# Shaping an antibody Fv against an SHSP domain

The target is an SHSP domain-containing protein from Tumebacillus: MNHFFQEQVLPMLHKLMPYGELGPRVEVRQTPDAVVVLAEIPGLKHPEHLDVRVQGTMITIRGEVIREDPEAEGHDLFYTERMYGRFSRSVPLPVAVVPDRVVAKYEDGMLRVTMQKDTLQPGTHVPVDFS

The starting antibody Fv is: VH: QVQLVESGGGVVQPGRSLRLSCAASGFTFSSHGMHWVRQAPGKGLEWVAVIWYDGSKKYYTDSVKGRFTISRDNSKNTLYLQMNTLRAEDTAVYYCARFARGLGLQYGGYMDVWGKGTTVTVSS VL: DIQMTQSPSSLSASVGDRVTITCRASQSVLEGLNWYQQKPGKAPKLLIYAADSLESGVPSRFSGSGSGTDFTLTISSLQPEDFATYYCQQGLTRVSTFGGGTKVEIK

Computed backbone of the complex, before any changes:
């Protein structure tokens, strides 16, 4: 059973969860044998709960940043640009990767996903979509 | 708070069967792949088997294929290892361990939470 | 399967020494190399994940480096409590593999 298929991106998520429309900002890099995706996800307390899925030339990163700020309990919130809530970001990769050969880690507010290039499928230029 | 507790070890004769259990608590068990790792007396760590978060994929080391079955019951937060046709070389401490990367990751990671192990002794 | 070869199989060192343990993979594991410490009679404990990331609660004298096929665990100033066996483990593939272990003995 795949409980992740129930995640949806709704038009109104932008209003309630700042991540909802675009998700985290990402950067895609390459080395000779790998594709590396960096995603900015500050404030993630449980990175082990991230859902990172890799299929062919696509990576999908899903998760949730929960607003936990004990100091704010006694404060009046006036303005915020802090990003929180559920997110789902899909990013095309510049070349095909082997979906079973992936290393991920989260440090200093950055998720890094390193994926082995698929040497049986020659590289294809894939434009990065930031829409 | 995150905890894994193995049970079901014991002394058995060759050819017999034994089922190990691993009870998980303190985390969302159904979001993590799980491993069994064993260690024979005086020897190093040997990976035994892995099961996907939803039970859909299972992989085994060659020496146990066809004899051992890994399974899970996500409604009971429990991992199992059914060990059939036991041999003397299966004598070991058996650990269950959690994939650090949960949530349907099809992929590798590190084993960040380990149980204390349960001892299986196969002797004539 | 990806074979992991650790060197040395054992070593002796004095308190305060810098200790280096190496792990070599038979093919690239990218950064998917992890290090574990196991003391006699205890379960393994994760030290380093993804080649160079220190697990929470692990002393800063432990560090990891490398990528691809060649990896190193370093203990910058050996302490008496660091007497243990150390294992590398590749976590790139679903069929995981441990190195043979390195026993560190304090002189």
């Amino acid at each position: 059973m795949n409980h992740f298929f129930q995640e949806q991106v709704l038009p109104m998520l932008h209003k309630l969860m700042p991540y909802g429309e675009l998700g985290p900002r990402v950067e895609v890099r390459q080395t000779p044998d790998a594709v590396v995706v960096l995603a900015e996800i500050p404030g993630l307390k449980h990175p082990e709960h991230l859902d990172v899925r890799v299929q062919g030339t696509m990576i999908t990163i899903r998760g949730e940043v929960i607003r936990e700020d004990p100091e704010a309990e006694g404060h009046d919130l006036f303005y915020t640009e802090r990003m929180y809530g559920r997110f789902s970001r899909s990013v095309p990769l510049p070349v095909a990767v082997v979906p079973d050969r992936v290393v991920a880690k989260y440090e200093d507010g950055m998720l890094r996903v390193t994926m082995q290039k698929d040497t049986l499928q020659p590289g294809t230029h894939v434009p990065v979509d930031f829409s | 708070q995150v905890q894994l507790v193995e049970s079901g070890g014991g002394v058995v004769q060759p050819g017999r069967s034994l089922r190990l259990s691993c009870a998980a608590s303190g985390f969302t068990f159904s979001s993590h792949g799980m491993h069994w790792v064993r260690q024979a007396p005086g020897k190093g760590l040997e990976w035994v088997a892995v099961i996907w978060y939803d039970g859909s994929k299972k992989y085994y080391t060659d020496s146990v294929k066809g004899r051992f079955t890994i399974s899970r019951d996500n409604s009971k937060n429990t991992l199992y290892l059914q060990m059939n046709t036991l041999r003397a070389e299966d004598t070991a401490v058996y650990y269950c361990a959690r994939f650090a990367r949960g949530l349907g990751l099809q992929y590798g990671g590190y084993m960040d939470v380990w149980g204390k192990g349960t001892t299986v002794t196969v002797s004539s | 399967d990806i074979q992991m070869t650790q060197s040395p199989s054992s070593l002796s060192a004095s308190v305060g020494d810098r200790v280096t343990i190496t792990c070599r993979a038979s093919q690239s594991v990218l950064e998917g190399l992890n290090w574990y410490q196991q003391k006699p009679g205890k379960a393994p404990k994760l030290l380093i994940y993804a080649a160079d990331s220190l697990e929470s609660g692990v002393p800063s004298r432990f560090s990891g480096s490398g990528s691809g096929t060649d990896f190193t665990l370093t203990i910058s100033s050996l302490q008496p409590e660091d007497f243990a066996t150390y294992y590398c483990q590749q976590g790139l593939t679903r069929v995981s593999t441990f190195g043979g272990g390195t026993k560190v003995e304090i002189k």

Residues are numbered sequentially along each chain. Every structure and every change in binding described here comes from calculation, not experiment.

The site centres on target residues D100 to E107 and T114 to Q116. Heavy-chain CDR-H3 meets target E48, V52 and D100. On the light chain, CDR-L1 lies against target T114 to Q116, CDR-L2 faces K105 and E107, and CDR-L3 reaches D100 to V102. Each candidate is compared with the working design, the best so far, and its mutations carry forward only if it replaces that design.

## Heavy-chain Y107F, light-chain Q27G and L92D

Computed binding goes down sharply, and no reliable pose emerges. Heavy-chain Y107, resting on target D100, loses its hydroxyl, while light-chain Q27 only grazes target R101. Light-chain L92 covers target R101 and V102; aspartate could suit the arginine, but probably not the valine.

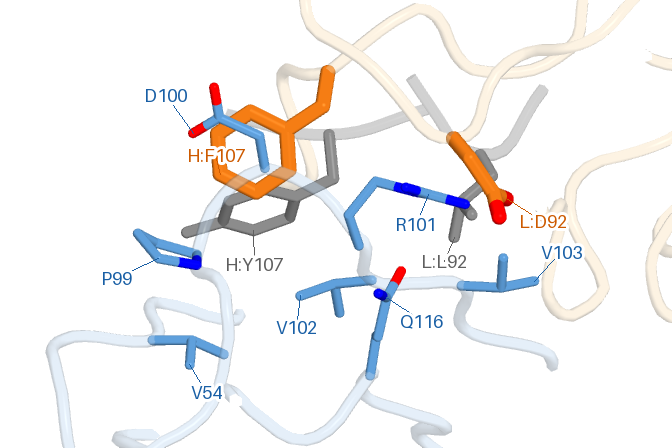
Heavy-chain Y107F and light-chain L92D near target D100, R101 and V102, with old side chains gray, new ones orange and target residues blue. Only one of the repeated predictions is pictured each time, with dashes for its possible hydrogen bonds; only those that persist from model to model count as bonds in the text.

## Heavy-chain L105V, light-chain S53D and T93I

This trio is predicted to be very damaging, leaving the pose uncertain. Valine shortens heavy-chain L105, which lies on target V52, and isoleucine removes a hydroxyl beside target R101. Light-chain S53 hydrogen-bonds to target K105 and E107, and that glutamate may repel an aspartate.

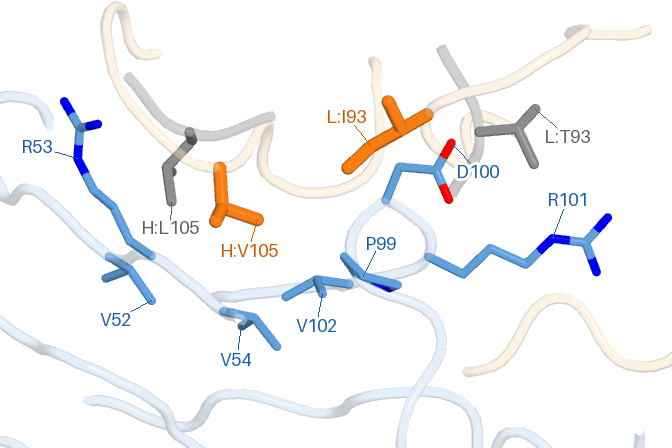
Heavy-chain L105V and light-chain T93I near target V52 and R101.

## Heavy-chain L105T, light-chain S53D

The pair is predicted to diminish binding greatly, again without a dependable pose. Threonine offers target V52 less hydrocarbon than leucine does. Light-chain S53D remains suspect, but both candidates carrying it also alter heavy-chain L105.

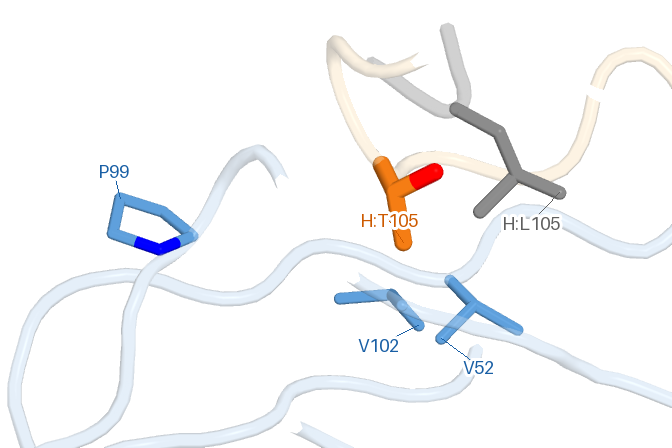
Heavy-chain L105T, overlaid on the earlier pose, near target V52 and V102.

## Heavy-chain G102A and Y107E, light-chain D52T

These mutations are predicted to be advantageous, and all three enter the working design. Heavy-chain A102 keeps the backbone hydrogen bond to target E48 and adds packing against target A104 and K105. Heavy-chain E107 still touches target D100, despite their like charges. Light-chain T52 exchanges a salt bridge with target K105 for a hydrogen bond.

The pose shifts, bringing heavy-chain L103 against target V52, A104 and L111. This added hydrophobic contact plausibly explains the gain, though no single mutation can be credited.

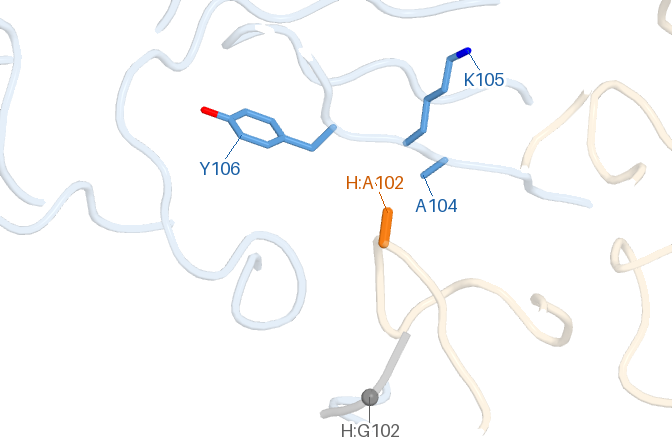
Heavy-chain G102A beside target A104 and K105, with the old binder overlaid on the new pose.

## Heavy-chain L105Y, light-chain L30A

Computed binding goes down steeply, with no trustworthy pose. Heavy-chain L105 now sits on target V52 and V102, where tyrosine may be too bulky. Light-chain L30 spans target V103, T114, M115 and Q116, a surface alanine is probably too short to cover.

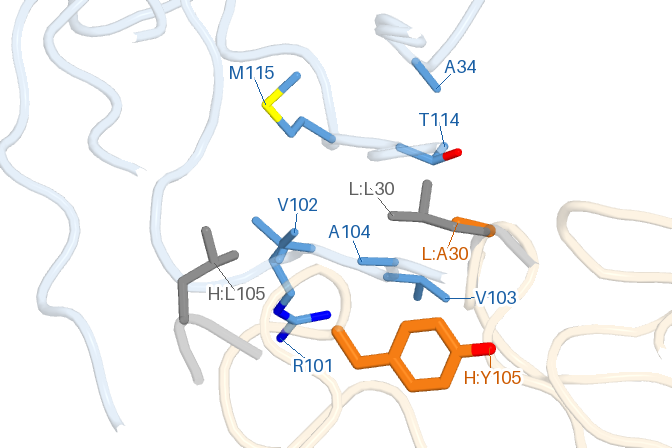
Heavy-chain L105Y and light-chain L30A, overlaid on the earlier pose, near target V102, V103, T114 and M115.

## Heavy-chain Y53F and L105M, light-chain S53Y

The candidate is predicted to diminish binding severely and cannot be placed confidently. Heavy-chain Y53, in CDR-H2, has no stable target contact to lose. Methionine keeps heavy-chain position 105 hydrophobic but changes its shape, while tyrosine may overshoot light-chain S53's partners, target K105 and E107.

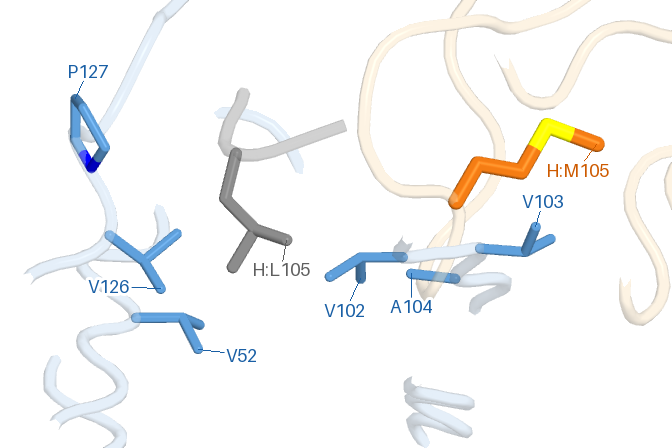
Heavy-chain L105M, overlaid on the earlier pose, near target V52 and V102.

## Heavy-chain L103S, L105V and Q106H

Together these are predicted to be highly damaging, and the pose moves. Heavy-chain L103 lies against target L50, V52, A104 and L111, whereas serine merely brushes L50 to V52. Heavy-chain V105 keeps its packing and adds a backbone hydrogen bond to target V52. Heavy-chain H106 trades glutamine's contacts with target V103 and A104 for D100 and a hydrogen bond to the V102 backbone.

Heavy-chain A102 and E107 also lose their packing. The new polar contacts, including a salt bridge from light-chain R94 to target D100, apparently cannot compensate.

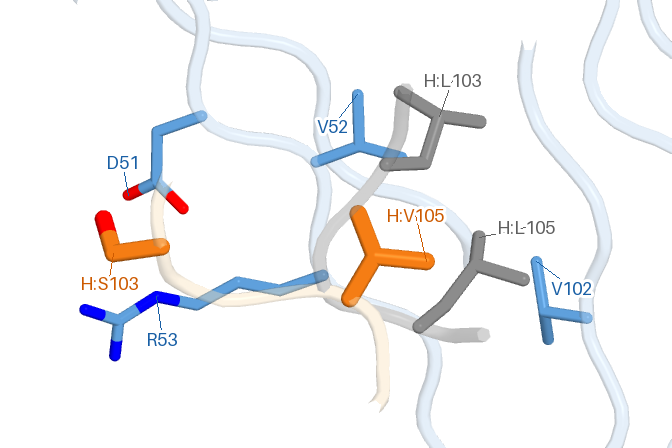
Heavy-chain L103S and L105V near target V52 and V102, with the old binder overlaid on the new pose.

## Heavy-chain E107R, light-chain S53W

Computed binding goes down by a wide margin, and the pose is unresolved. Arginine looks like a natural partner for target D100, but its own effect is unknown here. Tryptophan removes the light-chain hydroxyl that bonds to target K105 and E107, and may crowd them.

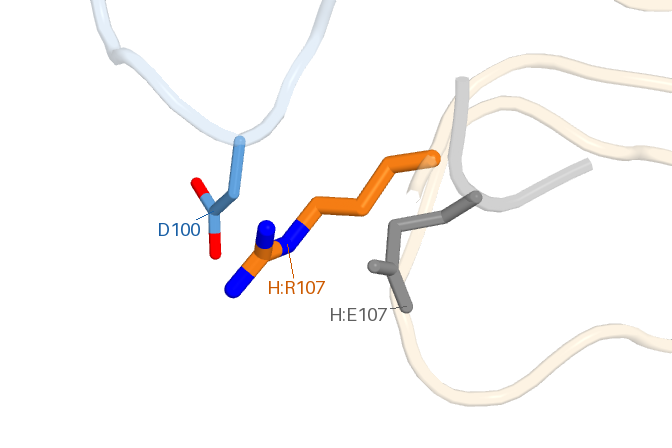
Heavy-chain E107R beside target D100.

## Heavy-chain L103M, light-chain L30H and T93Q

This set is predicted to be strongly damaging, yielding no credible pose. Methionine may fit the hydrophobic patch around target L111 less well than leucine. Histidine brings a polar ring to target V103 and M115, and glutamine lengthens the side chain against target R101.

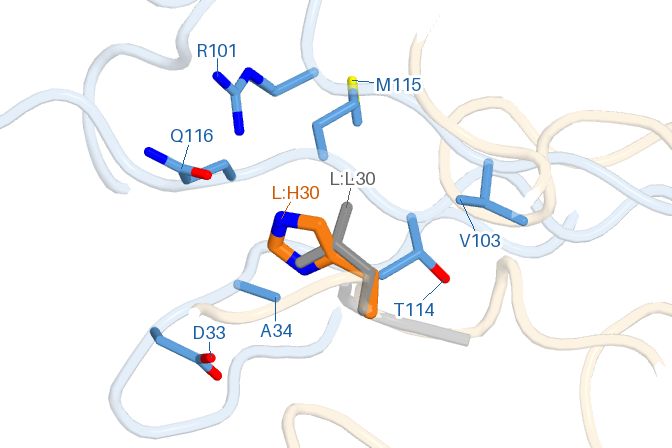
Light-chain L30H, overlaid on the earlier pose, near target V103, T114, M115 and Q116.

## Heavy-chain W52G, Y53T and L105T

Computed binding goes down a long way. Neither CDR-H2 position steadily touches the target before or after, though the tryptophan might support neighbouring loops. Heavy-chain T105 loses target V52 and V102. In the shifted pose, heavy-chain L103 leaves target V52 and meets P47, while heavy-chain A102 loses target E48 and A104.

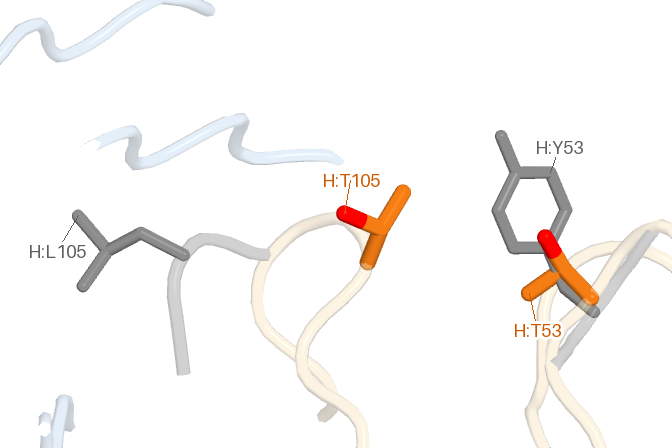
Heavy-chain L105T and Y53T, with the old binder overlaid on the new pose and no target residue near enough to draw.

## Heavy-chain W52S and G104Y, light-chain T52Q

The combination is predicted to diminish binding. Heavy-chain position 52 stays clear of the target, while heavy-chain Y104 makes new contact with target D51 and R53. However, light-chain Q52 only skims target K105, and light-chain S28 loses its hydrogen bond to target D33. The lost hydrogen bonds may outweigh the added packing.

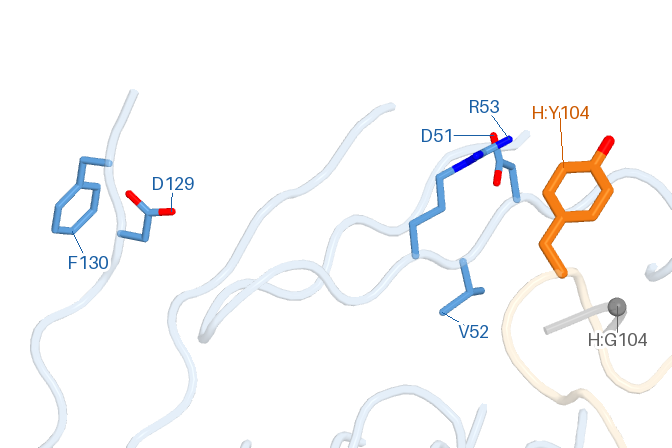
Heavy-chain G104Y beside target D51 and R53.

## Light-chain G32F and T52S

This pair is predicted to be severely damaging, with no settled pose. Light-chain G32 just reaches target V103, perhaps leaving no room for a ring. Serine keeps a hydroxyl for target K105 but lacks threonine's methyl group.

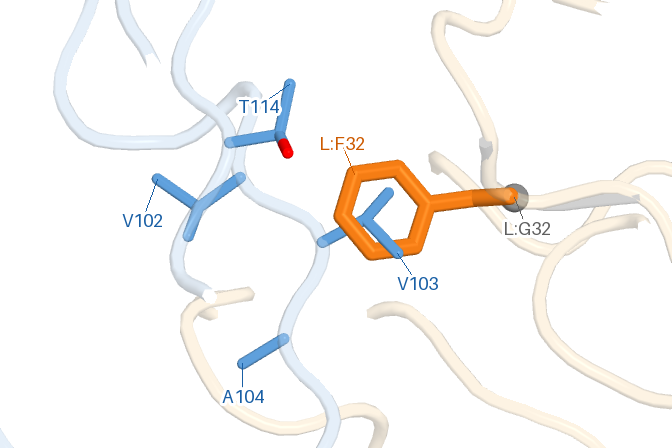
Light-chain G32F, overlaid on the earlier pose, near target V103.

## Heavy-chain A102R and L105T

Computed binding goes down. Heavy-chain R102 gives up alanine's packing on target A104 and K105 and scarcely meets E48. Heavy-chain T105 swaps valine packing for contact with target R53 and hydrogen bonds to the V52 and P99 backbones. Heavy-chain L103 and Q106 also lose contacts, and heavy-chain E107 lies close to the like-charged target D100. Again, polar bonds seem a poor substitute for packing.

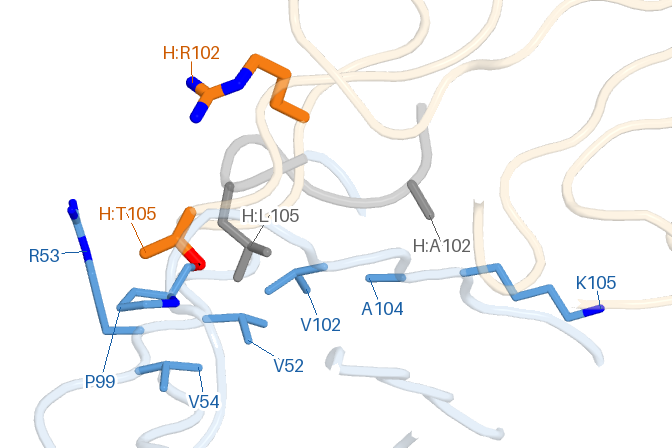
Heavy-chain L105T and A102R near target V52, R53, P99, A104 and K105.

## Heavy-chain S31D and L105I, light-chain G32L

These changes are predicted to diminish binding drastically, and the pose is doubtful. Heavy-chain S31, in CDR-H1, makes no lasting target contact. Isoleucine branches closer to the backbone than leucine and may fit target V52 and V102 differently, while light-chain L32 may crowd target V103.

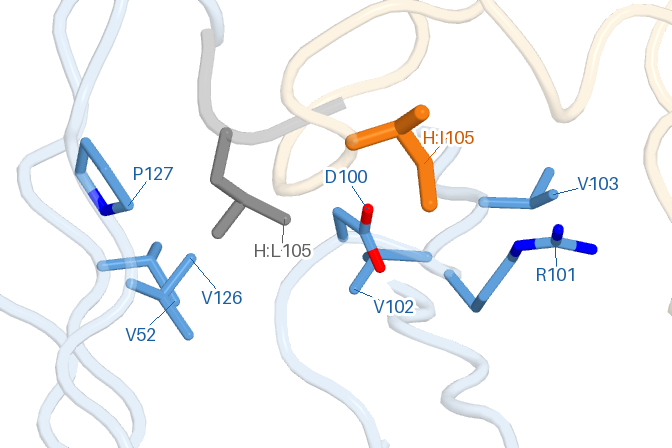
Heavy-chain L105I, overlaid on the earlier pose, near target V52 and V102.

## Light-chain G32S and T52I

A large drop in computed binding follows, without a convincing pose. Isoleucine cannot reproduce threonine's hydrogen bond to target K105. Even serine may be too large beside target V103, or this loop may need glycine's flexibility.

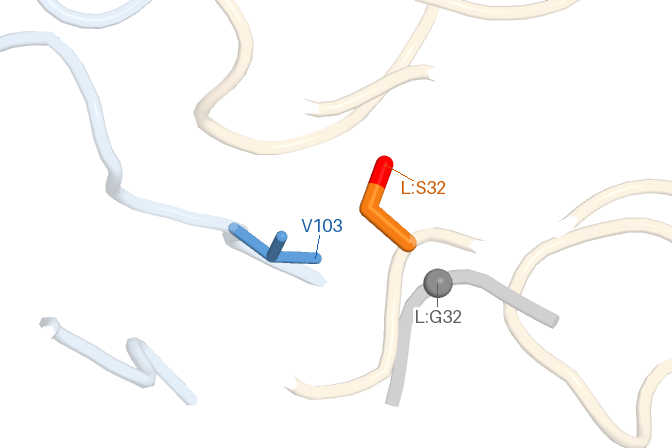
Light-chain G32S beside target V103.

## Heavy-chain Y53T and A102G

The candidate is predicted to be damaging. Heavy-chain position 53 still has no steady target contact, and glycine at 102 loses target E48, A104 and K105. As the pose shifts, heavy-chain L103 leaves target L50 and V52, and heavy-chain Q106 leaves target V102. Alanine's methyl group may help hold CDR-H3 in place.

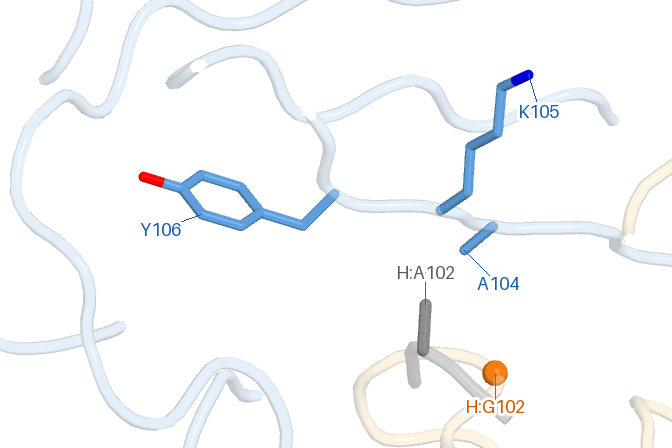
Heavy-chain A102G beside target A104 and K105.

## Heavy-chain Y53T, light-chain A50T

This pairing is predicted to boost binding and becomes the working design. Heavy-chain T53 remains off the interface, and light-chain T50 rests on target K105 as alanine did, so the contacts do not explain the gain. Since Y53T appears here too, A102G is the likelier cause of the previous loss.

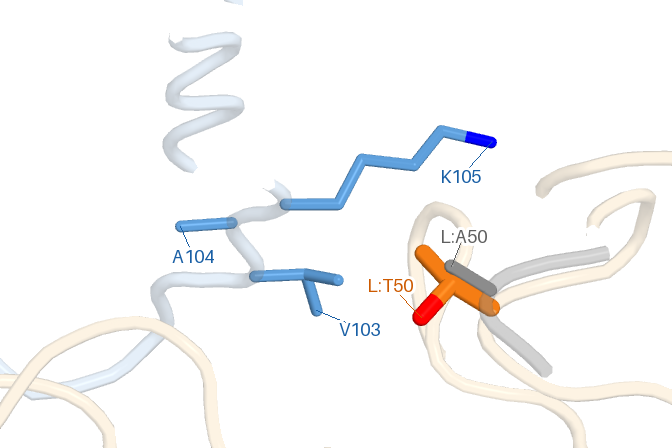
Light-chain A50T beside target K105.

## What the target asks of a binder

The best design carries heavy-chain Y53T, G102A and Y107E with light-chain A50T and D52T, and is predicted to bind far better than the start, in a confidently modelled pose.

Its sequence is: VH: QVQLVESGGGVVQPGRSLRLSCAASGFTFSSHGMHWVRQAPGKGLEWVAVIWTDGSKKYYTDSVKGRFTISRDNSKNTLYLQMNTLRAEDTAVYYCARFARALGLQEGGYMDVWGKGTTVTVSS VL: DIQMTQSPSSLSASVGDRVTITCRASQSVLEGLNWYQQKPGKAPKLLIYTATSLESGVPSRFSGSGSGTDFTLTISSLQPEDFATYYCQQGLTRVSTFGGGTKVEIK

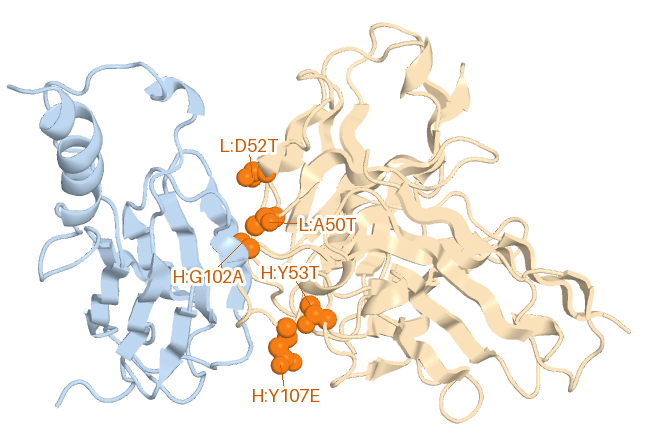
The final complex, with the target pale blue, the binder pale orange and the mutated side chains as orange spheres.

Because mutations always arrive in groups, preferences at individual positions are inferences. The predictions favor leucine on the hydrophobic patches: heavy-chain L103 against target L50, V52, A104 and L111; heavy-chain L105 against V52 and V102; light-chain L30 against V103 and T114 to Q116; and light-chain L92 against R101 and V102. Compact heavy-chain A102 suits target A104 and K105, with heavy-chain Q106 lying along target V102 to A104.

Around target K105 and E107, they favor small hydroxyl side chains, as in light-chain T50, T52 and S53. Light-chain E31 adds a salt bridge to target R112 and a hydrogen bond to T114.

They disfavor replacing those leucines, even conservatively, adding a side chain at light-chain G32, placing bulk or negative charge at light-chain S53, and trading hydrophobic packing for new polar contacts.